A nanobody against a DUF86 domain-containing protein

How does a binder grip a surface that is partly oily and partly polar? This mostly helical site on a DUF86 domain-containing protein mixes hydrophobic side chains with amides and charges. Covering the former frees ordered water, while covering the latter costs energy unless they find new partners. The binder is a 113-residue nanobody, whose recognition loops are CDR1, CDR2 and CDR3. All structures and binding outcomes here are computed predictions, and none has been measured.

Target sequence: MKPDVVFLKHILDEIDFLLMATSGKTATDILEDGILQRACARSIEIIGEATKNVSFPLRKLNPQIQWKQFAAMRDKLIHQYFGVNWLIVWDVIENHLPGLRIEIGTLVTTLETTVSHHPIIKENSTP

Starting nanobody: QVQLVESGGGLVQPGRSLRLSCAASGYSISNDDMAWYRQAPGKQRELVASISVVGLTKYADSVKGRFTISRDNGKNTVYLQMNSLKPEDTAVYYCNVKYKGYWGQGTQVTVSS

The predicted pose of the binder on its target:
């Protein structure tokens, strides 16, 4: 199993959770909902940590992704001594995670297609 | 007392570049998202670019690839590099601390042949 694809799938799972959990809500909702706050913080933390673990070669090949900035989310947004700024967290979810989801999704598809493909030496494709 | 002071505006020909600066005083911007807005005569103020605490950037479609927002928290300053300027970029440009209601007084950018 490729280590990179595992971390990329963790990123996708957490983005999909966050986009679902925040669907139909506003920034005011995250300010007033402690359960939503904890869920968002946890998922942001996981995304940041998983991004740190994506290999340097893969990150170098995909410079269109803001790897450094997403990797920093855990330390800069969630583990601040003075508490979390939920409007900044909300901005990441609404304005940055949808783009990241697309880029990571494409990358996972590419990696799984390349890794899972084996020559079929016995038969031709039909129909 | 919080002040945001924009500078670097002016009159330039199409295709040229300008760099705007927004210096904050009386307030540290290091833990805030920052933005540039613009307002052309007779139009509503619109977001041009924003930069998060972690450095994630977002741009209006009309300026993508031409404008670059950046921040220097050590100088308490935000920048907007504006390349390949067009007459449609003519506006007053405002610096804003997002979610805090702090605004600068604006700097005029005029792009005209």
């Amino acid at each position: 199993m490729k280590p990179d694809v595992v971390f990329l799938k963790h990123i996708l799972d957490e983005i999909d959770f966050l986009l679902m959990a925040t669907s139909g809500k506003t920034a005011t909702d995250i300010l007033e909902d402690g359960i939503l706050q904890r869920a968002c913080a946890r998922s942001i933390e996981i995304i940041g940590e998983a991004t740190k673990n994506v290999s340097f070669p893969l990150r170098k090949l995909n410079p269109q992704i803001q790897w450094k900035q997403f990797a920093a989310m855990r330390d800069k947004l969630i583990h601040q001594y003075f508490g979390v700024n939920w409007l900044i967290v909300w901005d990441v979810i609404e304005n940055h995670l949808p783009g990241l989801r697309i880029e990571i999704g494409t990358l996972v598809t590419t990696l799984e297609t390349t890794v899972s493909h084996h020559p079929i030496i016995k038969e031709n494709s039909t129909p | 007392q919080v002040q945001l002071v924009e500078s670097g505006g002016g009159l330039v020909q199409p295709g040229r570049s300008l760099r705007l600066s927004c210096a904050a005083s009386g307030y540290s911007i290091s833990n805030d998202d920052m933005a540039w807005y613009r307002q052309a005569p007779g139009k509503q103020r619109e977001l041009v670019a924003s930069i998060s605490v972690v450095g994630l950037t977002k741009y209006a479609d009309s300026v993508k690839g031409r404008f670059t927002i950046s921040r220097d928290n050590g100088k308490n300053t935000v920048y907007l590099q504006m390349n390949s300027l067009k007459p449609e970029d003519t506006a007053v440009y405002y610096c804003n601390v997002k979610y805090k209601g702090y605004w600068g007084q604006g700097t005029q950018v005029t792009v005209s042949s």

Residues are numbered sequentially along each chain, without an antibody numbering scheme. Every swap is in the nanobody. Each variant is built from and compared with the reference, the best design up to that point, which is initially the starting nanobody.

1. Problem: Is the Leu56→Asp variant worth synthesizing for tighter binding? Solution: No, it is predicted to bind worse. The binder's Leu56, in CDR2, rests against the target's Gln66, Gln69, Phe70 and His96. With aspartate, the complex cannot be modelled reliably. A short, charged side chain probably covers this patch poorly and is costly to strip of water.

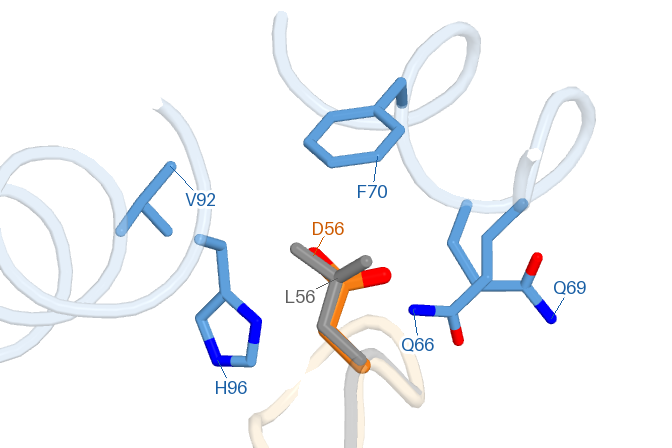
Leu56→Asp laid onto the reference's pose near the target's Gln66, Gln69, Phe70 and His96, with the old side chain gray, the new one orange and target residues blue. The close-ups each come from a single predicted structure, whose polar contacts are dashed; the text follows the consensus of the predictions, so the two can differ.

2. Problem: What is the binding outcome of Leu56→Phe + Tyr99→Ala? Solution: Predicted binding is greatly impaired. The binder's Tyr99, in CDR3, lies against the target's Leu87 and Ile88. Alanine removes that ring while phenylalanine adds bulk in CDR2. No dependable binding position emerges, and either swap could be responsible.

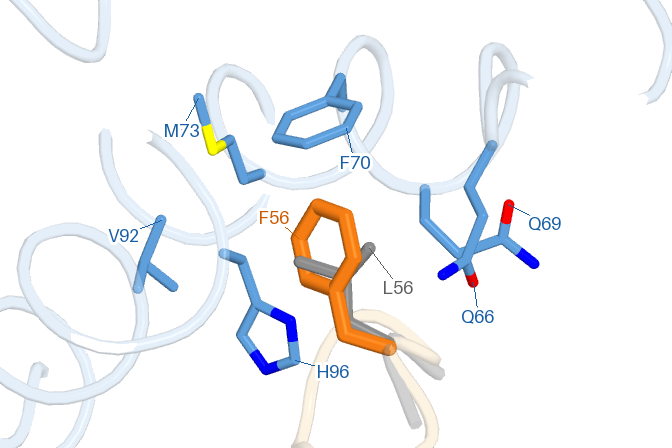
Leu56→Phe with the target's Gln66, Gln69, Phe70, Met73 and His96.

3. Problem: Is the Thr57→Gln variant predicted to bind more strongly? Solution: No, it appears comparable. The binder's Thr57, in CDR2, only grazes the target's Gln66 and His96. Gln57 makes a backbone hydrogen bond to Gln66, and the binder's Tyr99 gains a hydrogen bond to the target's Asp91. These bonds may merely replace bonds to water, and the swap is not kept.

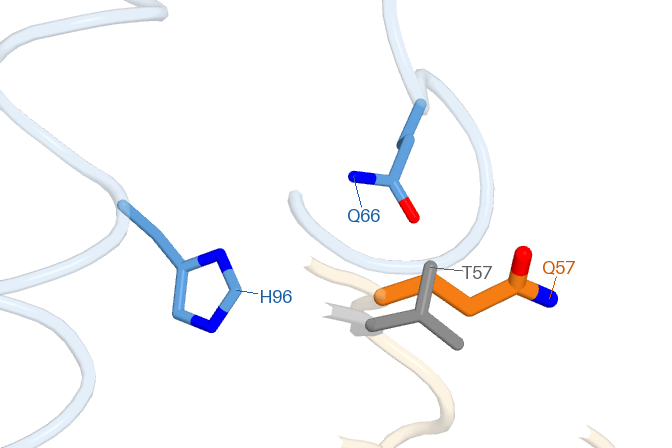
Thr57→Gln with the target's Gln66 and His96.

4. Problem: How does Asp32→Asn + Tyr99→Leu alter recognition of the target? Solution: Recognition is predicted to worsen sharply, and the binder's placement becomes uncertain. Its Asp32, in CDR1, has only glancing contact with the target's Ile88, whereas Tyr99 sits against both Leu87 and Ile88. Losing the ring is therefore the more natural suspect, although the paired swaps cannot establish that.

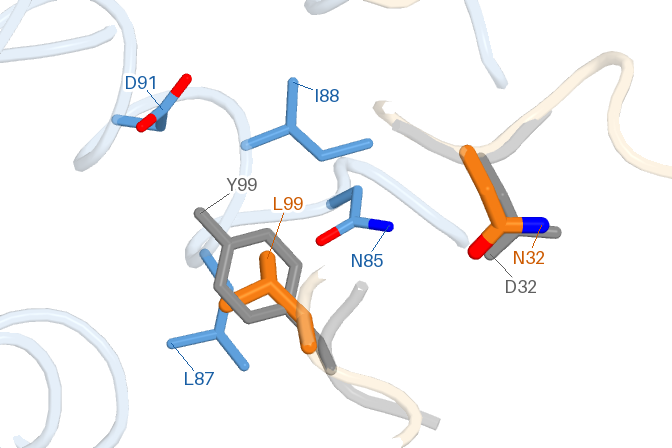
Asp32→Asn + Tyr99→Leu with the target's Asn85, Leu87, Ile88 and Asp91.

5. Problem: Is Leu56→Ile worth making for tighter binding? Solution: No, it is expected to bind far worse. Leucine's fit against the target's Phe70 and its neighbours gives way to an unreliable model. Isoleucine is equally large and similarly oily, but branches closer to the backbone. That suggests shape matters here, either for meeting the target or for holding the loop's conformation.

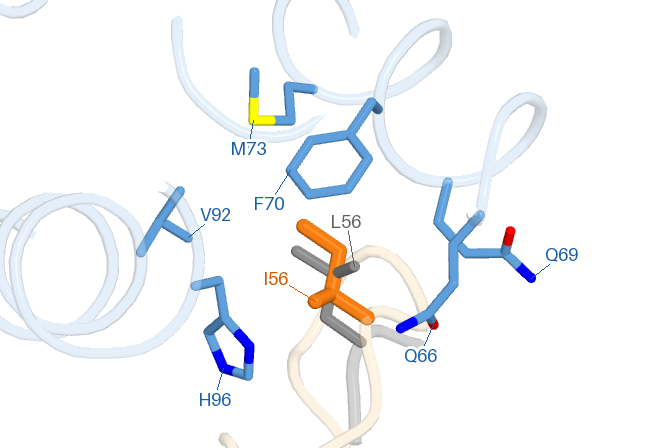
Leu56→Ile with the target's Gln66, Gln69, Phe70, Val92 and His96.

6. Problem: What does Asp33→Ile do to binding? Solution: Predicted binding improves. The binder's Asp33, in CDR1, touches the target's Ile88 but holds a negative charge close to the target's Asp91. Isoleucine rests against both, probably relieving repulsion while offering Ile88 a hydrophobic partner. The binder's Tyr99 now also contacts and hydrogen-bonds to Asp91, and its Asn31 gains a backbone hydrogen bond to the target's Asn85. This variant becomes the reference.

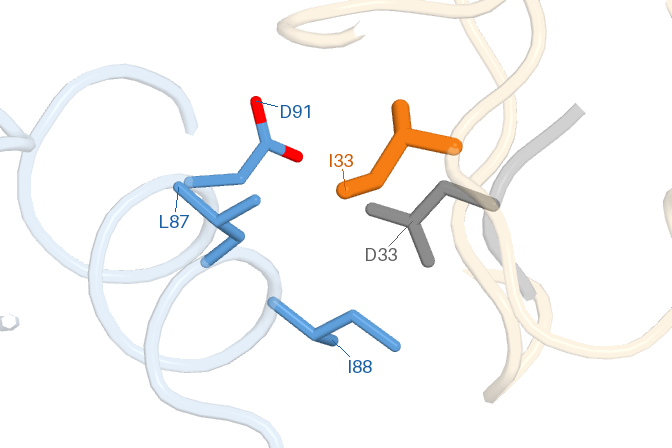
Asp33→Ile with the target's Leu87, Ile88 and Asp91.

7. Problem: Is Ile33→Met + Leu56→Asn predicted to strengthen binding? Solution: No, it appears to weaken it greatly, with no trustworthy model of the complex. Flexible methionine replaces the compact isoleucine beside the target's Ile88. Polar asparagine replaces a leucine that, in this reference, also reaches the target's Val92. Both hydrophobic contacts may suffer, but their shares cannot be separated.

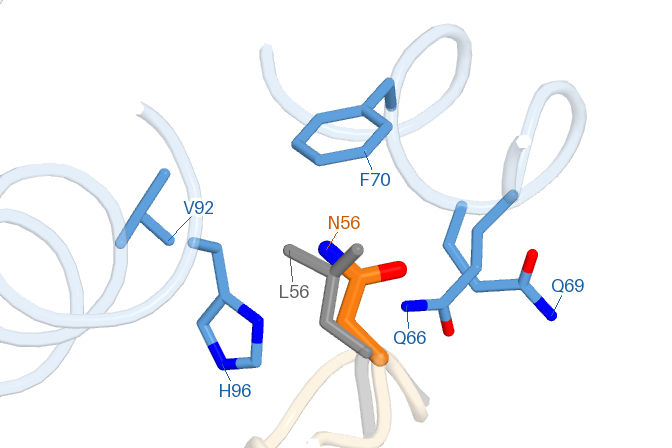
Leu56→Asn laid onto the reference's pose near the target's Gln66, Gln69, Phe70, Val92 and His96.

8. Problem: How does Ser52→Leu change the way the binder recognises the target? Solution: Predicted recognition is about the same. The binder's Ser52, in CDR2, just brushes the target's Asp91, while leucine settles against the target's Ile88 and His96. However, the binder's Val53 loses contact with Ile88, and its Lys58 loses a hydrogen bond to the target's Asn95. Gains and losses seem to cancel, so Ser52 stays.

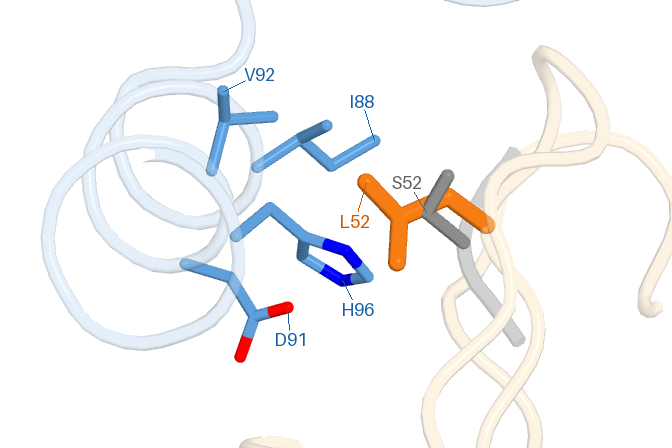
Ser52→Leu with the target's Ile88, Asp91, Val92 and His96.

9. Problem: Is Leu56→Phe alone worth synthesizing for a tighter grip? Solution: No, the prediction is weaker binding. Phenylalanine keeps leucine's contacts with the target's Gln66, Gln69, Phe70, Val92 and His96, and adds Met73. The contacts do not explain the loss, though a rigid, flat ring may fit less comfortably. Touching more of the target does not guarantee a better design.

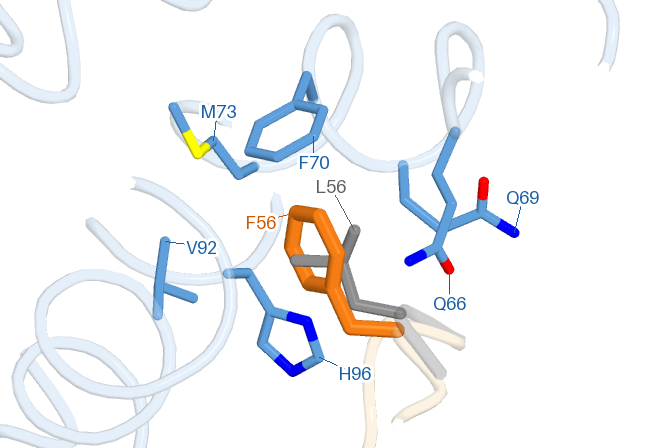
Leu56→Phe with the target's Gln69, Phe70, Met73, Val92 and His96.

10. Problem: How does binding fare with Leu56→Arg + Tyr99→Phe? Solution: It is severely impaired in the prediction, and the pose is unresolved. Arginine brings a long, charged side chain to the patch around the target's Phe70. In the reference, the binder's Tyr99 contacts the target's Ala27, Leu87, Trp90 and Asp91, hydrogen-bonding to the last. Phenylalanine keeps the ring but lacks the hydroxyl, so either change could hurt.

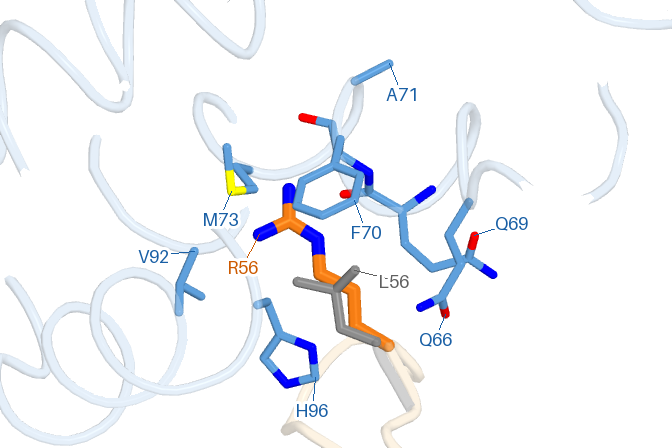
Leu56→Arg laid onto the reference's pose near the target's Gln66, Gln69, Phe70, Met73 and His96.

11. Problem: Is the Ile33→Trp variant predicted to bind more strongly? Solution: No, it appears to bind far more weakly. Isoleucine nestles against the target's Ile88 and Asp91, whereas tryptophan yields no convincing arrangement of the two proteins. Both are uncharged and hydrophobic, so the likely difficulty is room for the double ring.

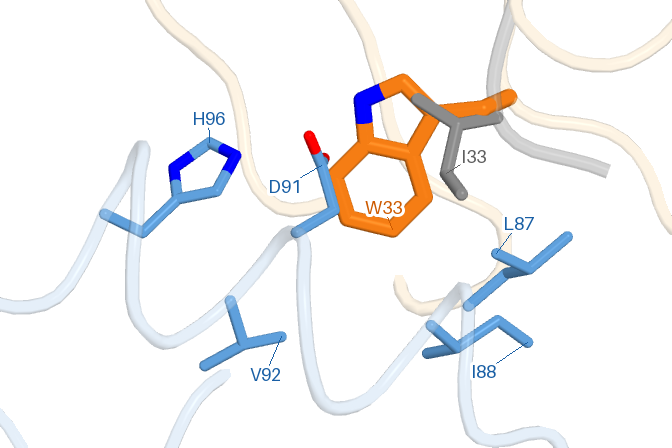
Ile33→Trp with the target's Leu87, Ile88, Asp91, Val92 and His96.

12. Problem: What does Val54→Gln + Tyr99→Trp do to recognition? Solution: Modelled recognition becomes much worse, without a reliable pose to inspect. The binder's Val54, in CDR2, leans on the target's Lys76, and glutamine makes that position more polar. Tryptophan enlarges the ring at 99 and cannot place a hydrogen-bond donor where tyrosine does for the target's Asp91. Neither swap can be singled out.

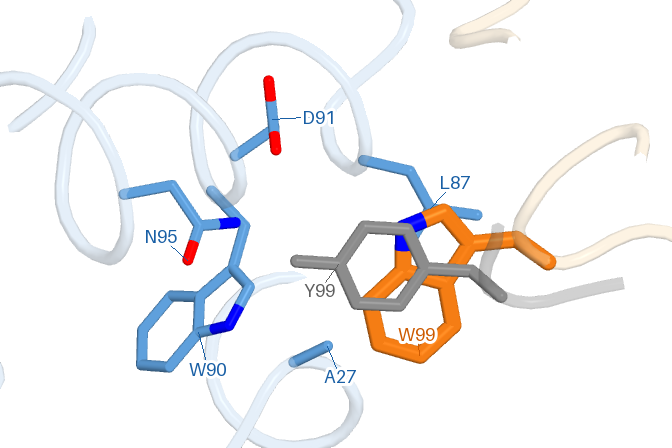
Tyr99→Trp with the target's Ala27, Leu87, Trp90, Asp91 and Asn95.

13. Problem: Does Gly55→Ser + Leu56→Gln merit synthesis for tighter binding? Solution: No, it is predicted to bind far worse, and its placement is doubtful. The binder's Gly55, in CDR2, only skims the target's Gln66 and Gln69, and serine may restrict the backbone there. Glutamine puts an amide where leucine covers the target's Phe70. Earlier losses at 56 make that a plausible cause, without clearing serine.

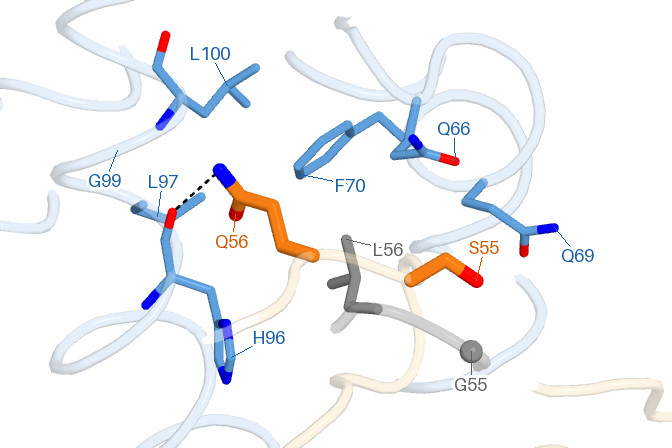
Gly55→Ser + Leu56→Gln with the target's Gln66, Gln69, Phe70 and His96.

14. Problem: What is the binding outcome of Tyr99→Glu? Solution: Predicted binding is greatly impaired. Tyrosine's contacts with the target's Ala27, Leu87, Trp90 and Asp91 disappear, hydrogen bond included, and glutamate finds no lasting partner. The binder's Asn31 also loses its backbone bond to the target's Asn85. Removing the ring and bringing a negative charge toward Asp91 probably both contribute.

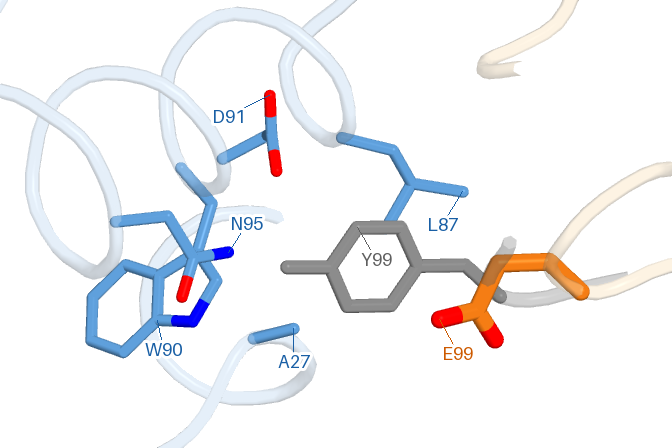
Tyr99→Glu with the target's Ala27, Leu87, Trp90, Asp91 and Asn95.

15. Problem: Is Ile33→Tyr + Leu56→Phe expected to bind more strongly? Solution: No, it appears much weaker, and the model cannot place it with confidence. Rings replace aliphatic side chains beside the target's Ile88 and Phe70. Phe56 alone causes a smaller predicted loss from this same reference, so Tyr33 seems to add to the damage, perhaps through crowding.

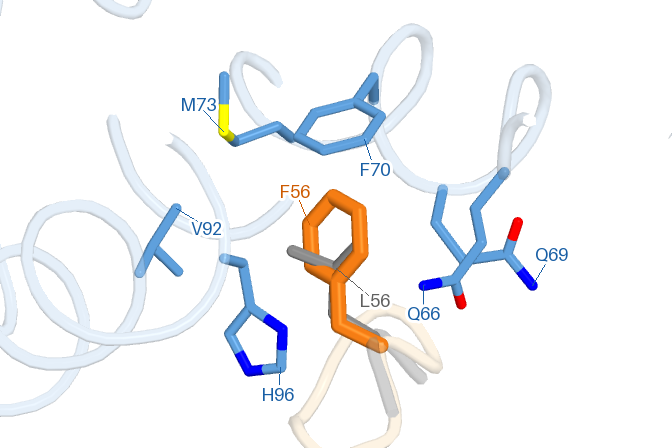
Leu56→Phe with the target's Gln66, Phe70, Met73, Val92 and His96.

16. Problem: How does Val54→Tyr + Gly55→Asp alter recognition of the target? Solution: Recognition is predicted to improve. Where the binder's Val54 meets the target's Lys76, tyrosine extends across Gln69, Met73, Lys76 and Leu77. The binder's Asp55, like the glycine before it, only skims the target's Gln66 and Gln69. The binder's Lys58 shifts its hydrogen bond to the backbone of the target's Asn95. Broader coverage by the ring is a plausible explanation, but neither swap is tested alone. Both are carried into the new reference.

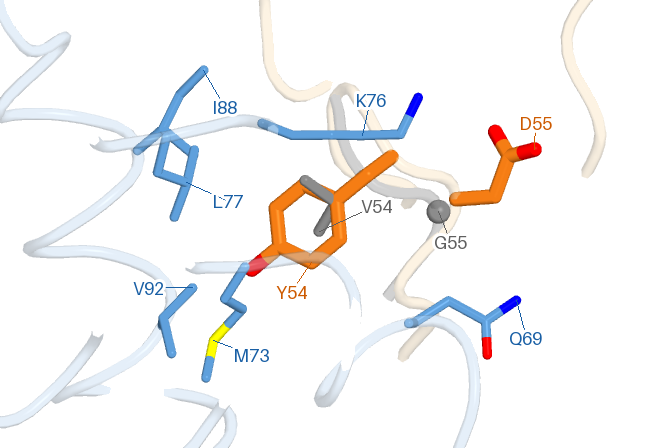
Val54→Tyr + Gly55→Asp with the target's Gln69, Met73, Lys76 and Leu77.

17. Problem: Is Leu56→Glu worth synthesizing for tighter binding? Solution: No, the forecast is far worse binding. Leucine still lies against the target's Gln66, Gln69, Phe70 and His96, and with glutamate no credible pose remains. Although longer than aspartate, glutamate presumably has the same trouble putting a charge on this patch, now with the binder's Asp55 next door.

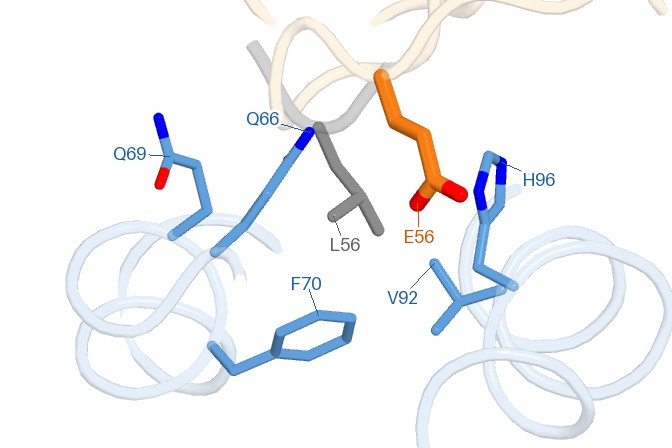
Leu56→Glu with the target's Gln66, Gln69, Phe70, Val92 and His96.

18. Problem: What happens to binding with Ile33→Tyr + Tyr99→His? Solution: It is predicted to be heavily impaired, with an uncertain binding geometry. The reference's Tyr99 rests on the target's Leu87, Trp90 and Asp91 and hydrogen-bonds to Asp91 and Asn95. Histidine may be too short to do the same, while Tyr33 may crowd the target's Ile88. The effects cannot be disentangled.

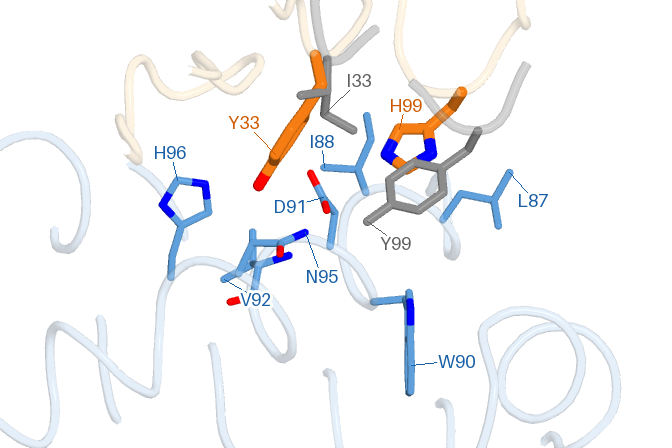
Ile33→Tyr + Tyr99→His with the target's Leu87, Ile88, Trp90, Asp91 and Asn95.

19. Problem: Is the Ile33→Arg + Ser52→Phe variant predicted to bind more strongly? Solution: No, it appears to bind far more weakly, and no firm pose is found. Arginine could in principle pair with the target's Asp91, but it replaces isoleucine's compact contact with the target's Ile88. Phenylalanine adds bulk where the binder's Ser52 makes no consistent contact. Crowding from either is possible.

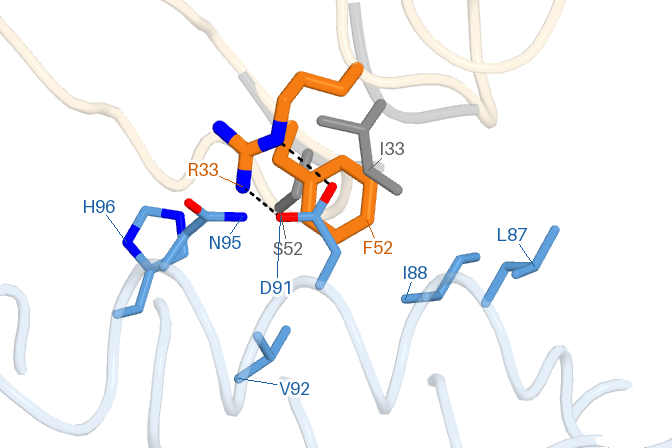
Ile33→Arg + Ser52→Phe with the target's Ile88, Asp91, Val92, Asn95 and His96.

The best design overall is variant 16, carrying Asp33→Ile + Val54→Tyr + Gly55→Asp. It is predicted to bind far better than the starting nanobody, although its modelled interface is only moderately confident.

Final nanobody: QVQLVESGGGLVQPGRSLRLSCAASGYSISNDIMAWYRQAPGKQRELVASISVYDLTKYADSVKGRFTISRDNGKNTVYLQMNSLKPEDTAVYYCNVKYKGYWGQGTQVTVSS

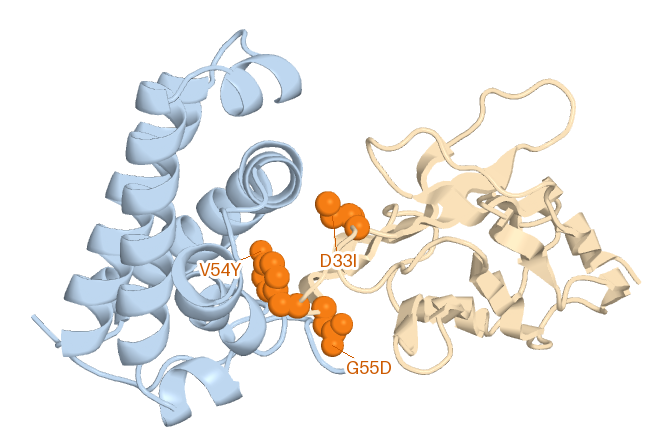
The whole final complex, with the target pale blue, the binder pale orange and the side chains that differ from the start as orange spheres.

What, then, does this target want? The predictions favor a compact, uncharged, hydrophobic side chain at binder position 33, with isoleucine against the target's Ile88 and Asp91. At 56 they favor leucine beside the target's Phe70 and His96, since even isoleucine and phenylalanine fare worse. At 99 they favor tyrosine, which lays a ring against the target's Leu87 and Trp90 and hydrogen-bonds to Asp91 and Asn95. Every variant replacing it loses ground, though only glutamate is tried alone. Tyrosine at 54, spanning the target's Met73, Lys76 and Leu77, is favored in combination with aspartate at 55.

Supporting contacts complete the modelled interface. The binder's Lys98 forms a salt bridge with the target's Asp91, and its Val53 rests on the target's Ile88. Its Asn31, Thr57 and Lys58 hydrogen-bond to the target's Asn85, Gln66 and Asn95, respectively. Leucine at 52 and glutamine at 57 are tolerated without predicted gain.

The predictions argue against negative charge near the target's Asp91, large rings at binder position 33, and acidic or differently shaped side chains at 56. They favor added bulk only where the target seems to have room for it.